# Mutating a nanobody against a DUF2267 protein

A phenylalanine on a helix, flanked by acidic residues, was the most distinctive feature of this site on the target, a DUF2267 domain-containing protein from a Bacteroidota bacterium. All structures and binding effects were predicted by computer, not measured.

Target sequence: MQAFSSKPLTMINAFEKHCQEANRFIKNLAMQLGTPDDTDHAVRVLRCVFIALRRTLIPDESLHIISQLPLVLKGIYVDGWDINEPLCEAQTFDEFLFDIRNNTETSAGSDFANDELARKKITVIFNALKEFVSEGELDHVRDDLPKEIAELV

Starting nanobody: QVQLQESGGGLVQAGGSLRLSCAASGNIFSINRGGWYRQAPGKEREFVAGIIWDGSTYYADSVKGRFTISRDNAKNTVYLQMNSLKPEDTAVYYCAVGVLGPDNPNYYDIYWGQGTQVTVSS

Backbone model:
């Protein structure tokens, strides 16, 4: 046992630190979404926006975002990603929202059913990403997104 | 250029059924995904049902078990079967589809229908 773990269990501590960072981020996100006690909802919203982003951005831009995300959030971004799935040529907010509502998350239609609230939730996610993603990378993302989506970044 | 033709709306008694169709025409390789949305007077547009590239379907809680979305790629058509209709289902229904064109099959574009009225009388 001592040969496979440093004191105090360095590999386990590293995982715990990543989970703590992710948990802190999700708790803060739930508060910003107006539902501070519903962290499951915050994770669902985050994942839906990440799925829509990776379907809208070219893979190189997604990798640039991923490189700056904390480890657990990198996992959320890539989970279930089929690189062969066609990208969305979203030009408007409504088209971006269509993609969110029509994804693999069974709750996305309900979580984003109201257009005004959906816009607020998406904006909350983009603002929260500013904690990790540099302004230089956000500029590249804005250049790669349609104007109506870029305005929320 | 892709155009959508919605049909199948109308007036129906509570408990009845309607089948909405959304036929896409034009320069189409395939329908990647589809959805139905509705807007009642004085309310915001809401999601009703969706179908994605692998055939998986998703529904708003208010319609689960009563509505079924489907897709026929040979006809480039998305359908919404609405059963056990209630007065609360009264709305203008809009289809939206993500379409792969033959010249750019790595990207889909989204098109919206013009809307069809569904009225459910009590």
């Amino acid at each position: 046992m001592q040969a496979f773990s440093s004191k105090p269990l360095t590999m386990i501590n590293a995982f715990e630190k990543h989970c703590q960072e992710a948990n802190r981020f999700i708790k803060n996100l739930a508060m910003q979404l107006g539902t501070p006690d519903d962290t499951d909802h915050a994770v669902r919203v985050l994942r839906c926006v990440f799925i829509a982003l990776r379907r809208t951005l070219i893979p190189d831009e997604s990798l640039h975002i991923i490189s700056q995300l904390p480890l657990v959030l990198k996992g959320i971004y890539v989970d279930g990603w089929d690189i062969n799935e066609p990208l969305c040529e979203a030009q408007t907010f409504d088209e971006f929202l269509f993609d969110i509502r029509n994804n693999t998350e069974t709750s996305a239609g309900s979580d984003f059913a109201n257009d005004e609230l959906a816009r607020k939730k998406i904006t909350v996610i983009f603002n929260a990403l500013k904690e990790f993603v540099s302004e230089g990378e956000l500029d590249h993302v804005r250049d790669d997104l349609p104007k109506e989506i870029a305005e929320l970044v | 250029q892709v155009q959508l033709q919605e049909s199948g709306g109308g007036l129906v008694q509570a408990g009845g059924s309607l089948r909405l169709s959304c036929a896409a025409s034009g320069n189409i390789f395939s329908i990647n995904r589809g959805g139905w949305y509705r807007q009642a007077p004085g309310k915001e547009r809401e999601f009703v049902a969706g179908i994605i590239w692998d055939g998986s379907t998703y529904y708003a809680d208010s319609v689960k078990g009563r509505f079924t979305i489907s897709r026929d790629n040979a006809k480039n058509t998305v359908y919404l079967q609405m059963n056990s209709l209630k007065p609360e289902d009264t709305a203008v229904y809009y289809c939206a589809v993500g379409v792969l064109g033959p010249d750019n099959p790595n990207y889909y574009d989204i098109y919206w229908g013009q809307g069809t009225q569904v009225t459910v009388s009590s």

Residues are numbered sequentially along each chain, not by an antibody scheme. Each mutant was made from the working design, the best sequence up to that point.

## 1. Positions 52 and 108

The first mutant carried leucine in place of Ile52 in CDR2 and phenylalanine in place of Tyr108 in CDR3. Ile52 had rested on target Asn102. Tyr108 had lain along target residues Pro86 to Glu89 and hydrogen-bonded to Asp99.

The predicted effect on binding was strongly detrimental, and the starting design was kept. No reliable complex emerged. Phenylalanine lacks the hydroxyl suited to bonding with Asp99, a plausible cost, although leucine's different branching may also have mattered.

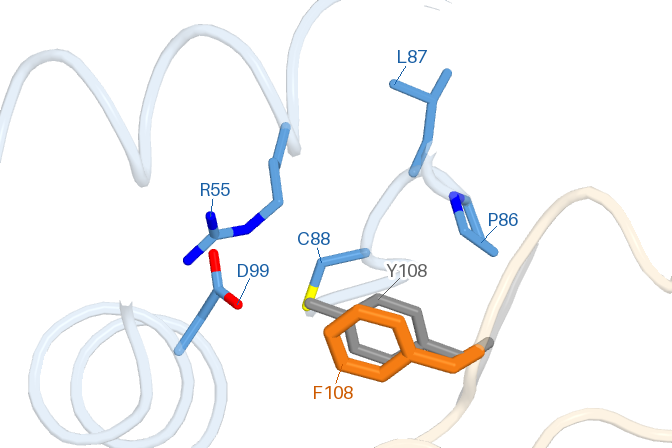
Phenylalanine in place of Tyr108 near target Pro86, Leu87, Cys88 and Asp99, with the old side chain gray, the new one orange and target residues blue. The close-ups each come from a single predicted structure, whose polar contacts are dashed; some don't hold up in repeat predictions, and the text doesn't count them.

## 2. Positions 33 and 110

This mutant had asparagine in place of Arg33 in CDR1 and lysine in place of Ile110 in CDR3. Arg33 had formed salt bridges with target Glu85 and Asp99, while Ile110 had touched target Glu95 and Phe98.

Relative to the working design, the pair was predicted to strongly disfavor complex formation. The nanobody could not be placed with confidence. Lost salt bridges, a charge beside the phenylalanine ring, or both could have been responsible.

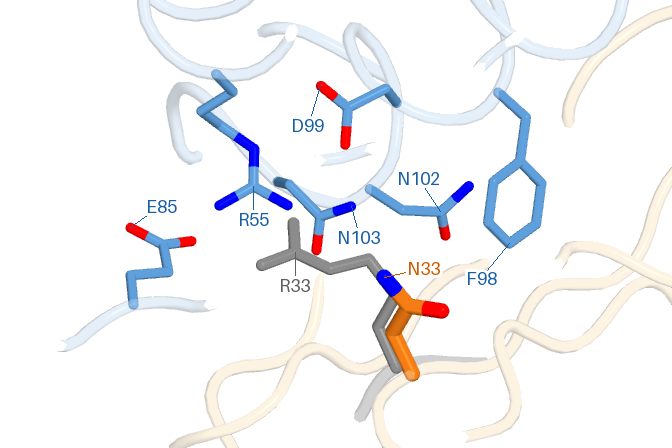
Asparagine in place of Arg33, with target Arg55, Glu85, Phe98, Asp99 and Asn102.

## 3. Positions 58 and 110

Next came glutamine in place of Tyr58 in CDR2 and valine in place of Ile110. The tyrosine had covered the target loop from Asn103 to Thr106, bonding to the Thr104 backbone; the isoleucine had touched target Glu95 and Phe98.

These mutations strengthened predicted binding and were carried forward. Gln58 hydrogen-bonded to the target backbone at Arg101, Asn103, Glu105 and Gly109, while Val110 kept isoleucine's partners. A flexible amide that both donates and accepts hydrogen bonds probably suited this exposed backbone, though neither mutation was tested alone.

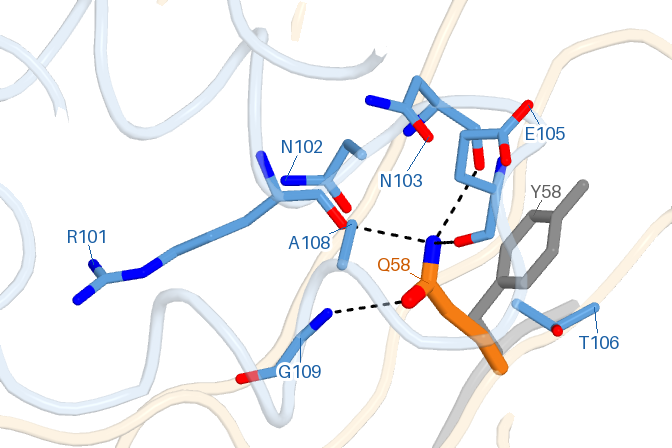
Glutamine in place of Tyr58, with target Arg101, Asn103, Glu105 and Gly109.

## 4. Position 52

A single mutation put phenylalanine in place of Ile52, which had nestled against target Asn102 and Thr104.

The computed binding verdict was unfavorable, so isoleucine stayed. The ring touched Asn102 and Asn103, and the nanobody's Gln58 lost its bond to the backbone of target Arg101. The extra bulk may have disturbed the neighboring hydrogen bonds.

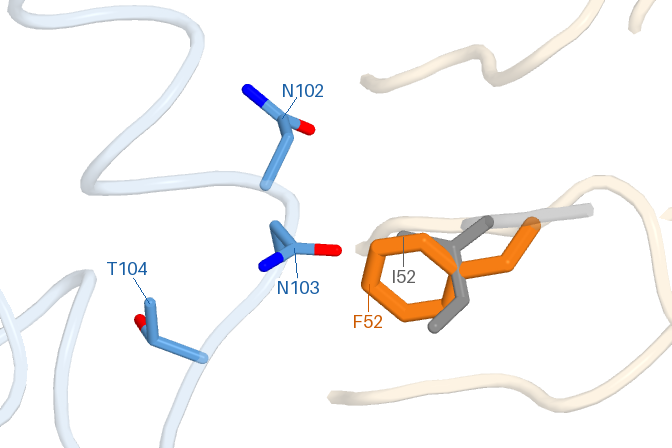
Phenylalanine in place of Ile52, with target Asn102, Asn103 and Thr104.

## 5. Positions 106 and 109

CDR3 received serine in place of Asn106 and histidine in place of Asp109. Asn106 had paired backbone to backbone with target Leu87, and Asp109 had sat near the likewise negative target Glu89.

The modelled effect on binding was favorable, and both mutations joined the working design. Ser106 preserved the backbone bond, His109 rested on Glu89, and the nanobody's Tyr108 added packing against target Asp99. Relief of charge repulsion was a likely reason, although serine could have contributed.

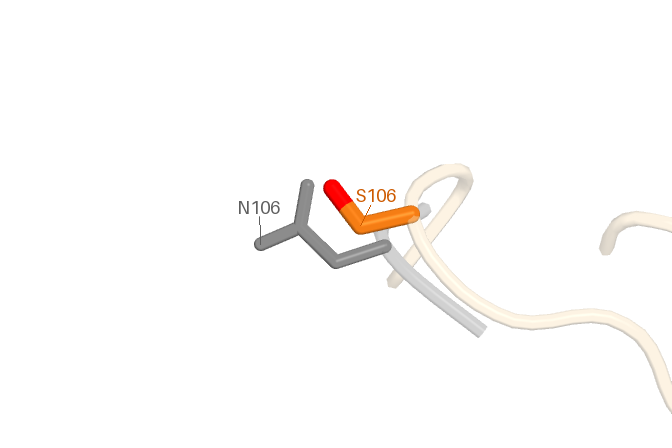
Serine in place of Asn106, with no target residue near enough to be drawn.

## 6. Positions 96 and 97

At the base of CDR3, this mutant had tyrosine in place of Ala96 and tryptophan in place of Val97. Ala96 had sat against target Phe98, which Val97 only grazed.

Compared with the working design, the mutant was predicted to form the complex far less readily, and it was dropped. No dependable binding arrangement was found. The large rings may have crowded out Phe98 or disturbed the nanobody's own packing.

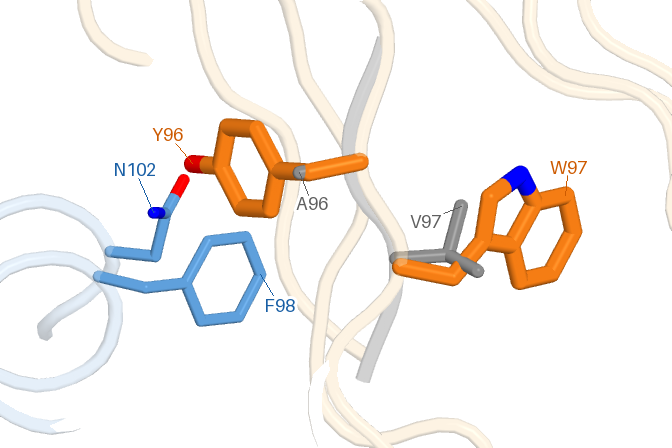
Tyrosine in place of Ala96 and tryptophan in place of Val97, overlaid on the earlier pose beside target Phe98 and Asn102.

## 7. Positions 100 and 107

Here CDR3 carried phenylalanine in place of Leu100 and methionine in place of Tyr107. Leu100 had contacted target Pro86, and Tyr107 had lain across target Leu87 and Glu89.

The pair greatly weakened predicted binding and was discarded. With no trustworthy model of the complex, contacts could not explain the loss or assign it to either mutation.

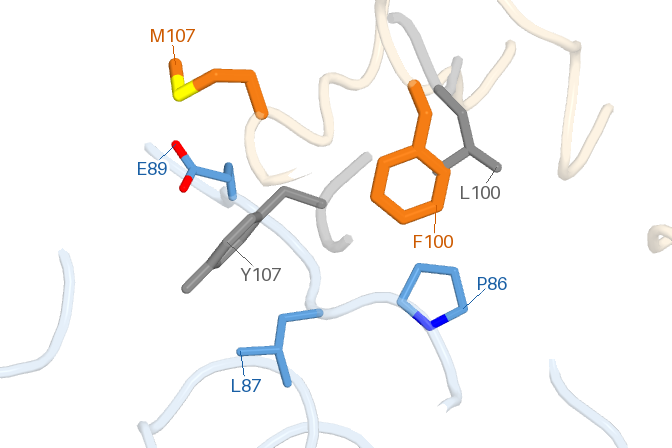
Phenylalanine in place of Leu100 and methionine in place of Tyr107, overlaid on the earlier pose beside target Pro86, Leu87 and Glu89.

## 8. Positions 106 and 108

This mutant combined tyrosine in place of Ser106 with tryptophan in place of Tyr108. Both old residues had bonded to the backbone of target Leu87. Tyr108 had also packed among target Leu87, Cys88, Phe98 and Asp99, hydrogen-bonding to the last.

The predicted binding verdict was strongly unfavorable. The backbone bonds survived, but Trp108 traded packing on Leu87 for Pro86 and made no hydrogen bond to Asp99. The nanobody's Trp53 also lost touch with target Thr104. As in the first mutant, the missing hydroxyl at 108 was a suspect, though not an isolated one.

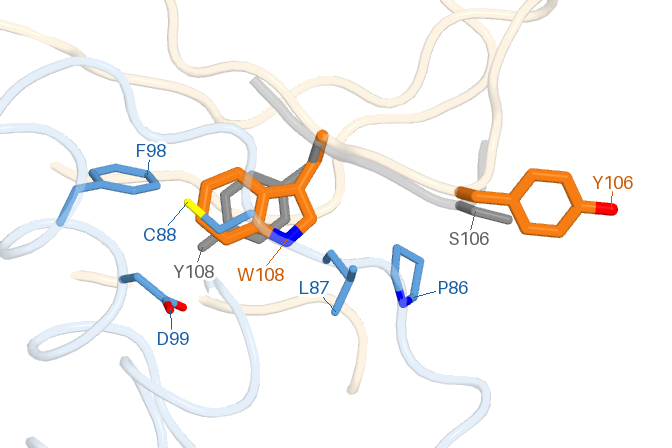
Tryptophan in place of Tyr108 and tyrosine in place of Ser106, with target Pro86, Leu87, Cys88, Phe98 and Asp99.

## 9. Positions 107 and 110

The mutations were asparagine in place of Tyr107, which had covered target Leu87 and Glu89, and isoleucine in place of Val110, which had touched target Glu95 and Phe98.

Their computed effect on binding was detrimental, and neither was kept. Asn107 hydrogen-bonded to Glu89 but no longer reached Leu87, while Ile110 retained valine's partners. The new polar bond perhaps failed to repay the loss of a broad aromatic surface.

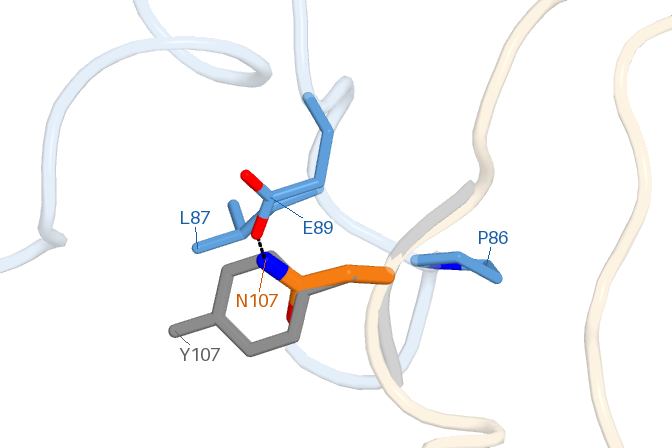
Asparagine in place of Tyr107, with target Pro86, Leu87 and Glu89.

## 10. Positions 33 and 110

This mutant had serine in place of Arg33 and glycine in place of Val110. Both old side chains had touched target Phe98, and the arginine had paired with target Glu85 and Asp99.

Against the working design, the modelled pair seemed to disfavor complex formation severely. No convincing pose resulted. Serine cannot form salt bridges and glycine has no side chain to pack, so either loss may have been costly.

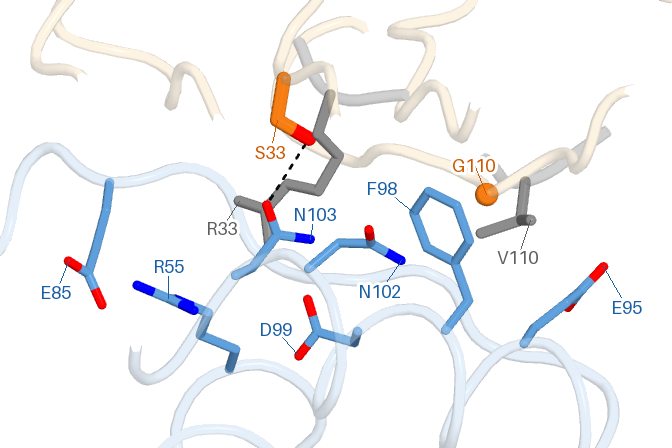
Serine in place of Arg33 and glycine in place of Val110, with target Glu85, Glu95, Phe98 and Asp99.

## 11. Positions 96 and 108

Next were threonine in place of Ala96, a neighbor of target Phe98, and aspartate in place of Tyr108, the hydrogen-bond partner of target Asp99.

Together they sharply weakened predicted binding, and the complex could not be modelled reliably. Aspartate would have removed the ring's packing and brought negative charge toward Asp99, while branched threonine may have crowded Phe98.

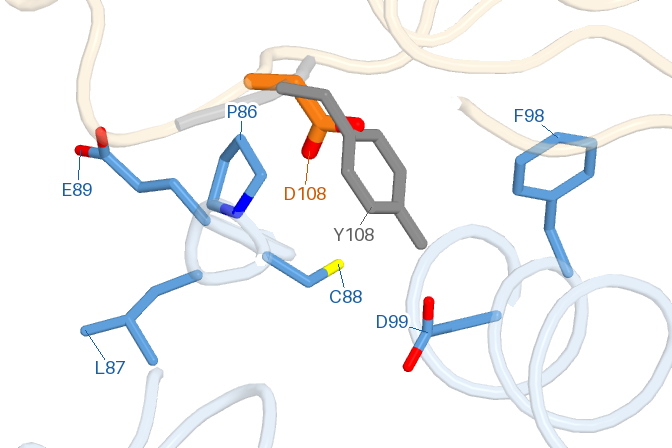
Aspartate in place of Tyr108, with target Pro86 to Glu89, Phe98 and Asp99.

## 12. Position 101

The nanobody's CDR3 received arginine in place of Gly101, which had made no lasting contact with the target.

The modelled binding verdict was favorable, and the arginine was carried forward. It made no steady contact either, and packing was lost between nanobody Tyr37 and target Phe98, and between nanobody Tyr108 and target Asp99. Contacts thus did not explain the gain; longer-range attraction to this acidic surface was one possibility.

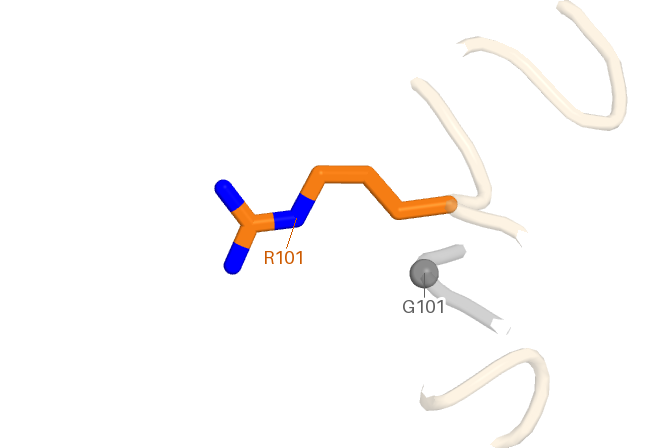
Arginine in place of the nanobody's Gly101, with no target residue near enough to be drawn.

## 13. Positions 58 and 110

Two starting residues returned: tyrosine in place of Gln58 and isoleucine in place of Val110. Gln58 had bonded to the target backbone between Arg101 and Gly109, and Val110 had touched target Glu95 and Phe98.

The predicted effect on binding was detrimental, so glutamine and valine stayed. Tyr58 lay on the loop and bonded to the backbone of target Thr104, while Ile110 additionally reached target Cys88. This again suggested that glutamine's hydrogen-bond network was worth more than added packing, although the mutations remained unseparated.

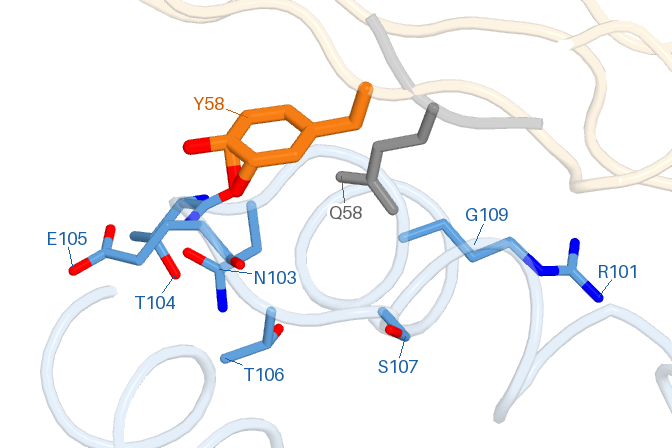
Tyrosine in place of Gln58, with target Arg101, Asn103, Thr104, Glu105 and Gly109.

## 14. Position 109

This mutant carried lysine in place of His109, which had leaned on target Glu89.

Relative to the working design, lysine seemed to leave predicted complex formation about the same, and histidine was retained. Lys109 only brushed target Glu89 and Gln91, while the nanobody's Arg101 gained a salt bridge to Glu89. Avoiding a negative charge at 109 may have mattered more than supplying a positive one.

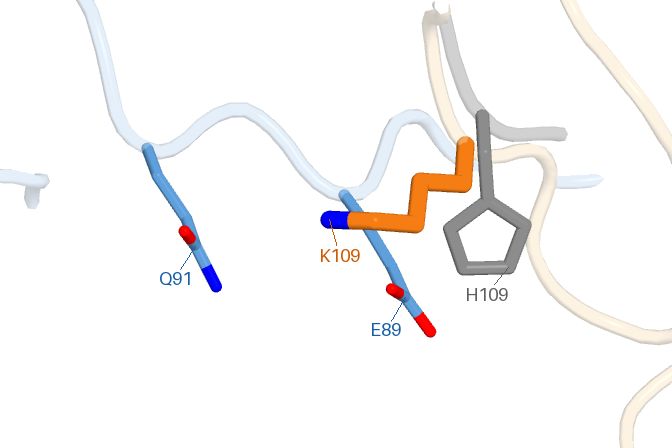
Lysine in place of His109, with target Glu89 and Gln91.

## 15. Positions 51 and 98

The mutations were phenylalanine in place of Ile51 in CDR2 and valine in place of Gly98 in CDR3. Ile51 had lacked any stable target contact, and the glycine had scarcely reached target Phe98.

The pair strengthened computed binding and entered the working design. Val98 packed against Phe98, and target Asn102 gained hydrogen bonds with the nanobody's Arg33 and the backbones of Gly34 and Phe51, while losing one with Tyr37. Arg33 gave up its contacts with target Glu85 and Phe98. Valine may have filled a gap, and Phe51 may have adjusted the nearby backbone; their shares were unresolved.

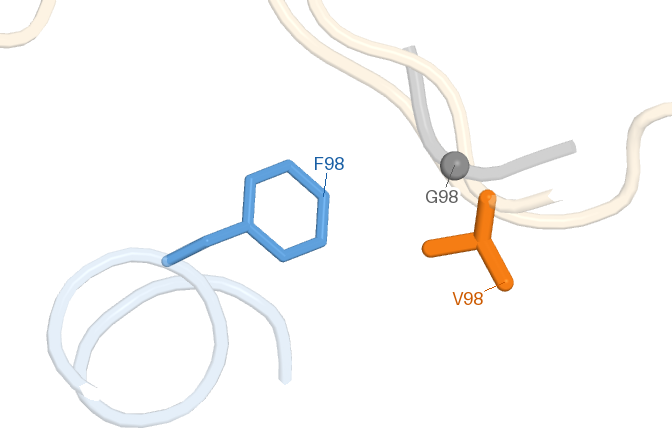
Valine in place of the nanobody's Gly98, with target Phe98.

## 16. Positions 35 and 109

This mutant had glutamate in place of Gly35 in CDR1 and phenylalanine in place of His109. Gly35 had just skimmed target Phe98; His109 had touched target Ala90 and hydrogen-bonded to Glu89.

The predicted binding verdict was strongly unfavorable, and neither mutation was kept. The nanobody adopted a different pose, with Glu35 against target Ser134 and bonded to the Glu135 backbone, and Phe109 lacking a steady partner. A charged side chain probably fitted poorly beside Phe98, though losing histidine's bond may also have hurt.

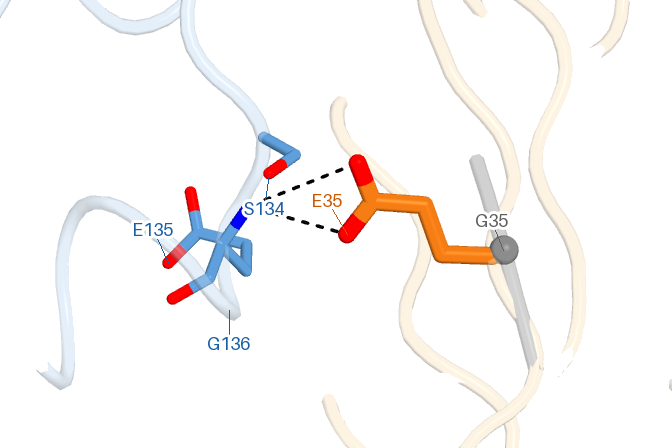
Glutamate in place of Gly35, with the old nanobody overlaid on the new pose beside target Ser134, Glu135 and Gly136.

## What the target wanted

Mutant 15 was the best overall, with predicted binding far better than the start. It had accumulated Phe51, Gln58, Val98, Arg101, Ser106, His109 and Val110.

Final nanobody: QVQLQESGGGLVQAGGSLRLSCAASGNIFSINRGGWYRQAPGKEREFVAGFIWDGSTQYADSVKGRFTISRDNAKNTVYLQMNSLKPEDTAVYYCAVVVLRPDNPSYYHVYWGQGTQVTVSS

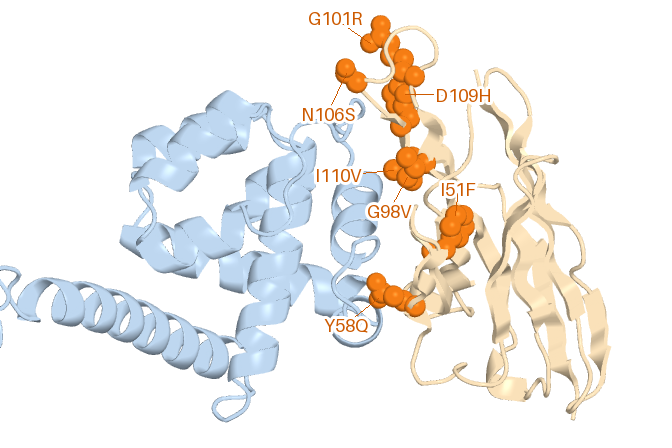
The whole final complex, with the target pale blue, the nanobody pale orange and side chains differing from the start as orange spheres.

The predictions favored surrounding target Phe98 with compact nonpolar side chains, the nanobody's Ala96, Val98 and Val110, backed by framework Tyr37 and Trp112. Target Asp99 was best served by arginine at nanobody position 33 and tyrosine at 108. Along target Pro86 to Glu89, the favored CDR3 paired backbone to backbone, packed with Leu100 and Tyr107, and carried arginine at 101 and no acid at 109. The target loop beginning at Asn102 suited glutamine at 58 and isoleucine at 52.

The predictions argued against an aromatic ring at 52, bulk at 96 and 97, charge at 35 or 110, and replacing Arg33 or Tyr108. Only the first of these cautions rested on a single mutation; the others were inferred from pairs.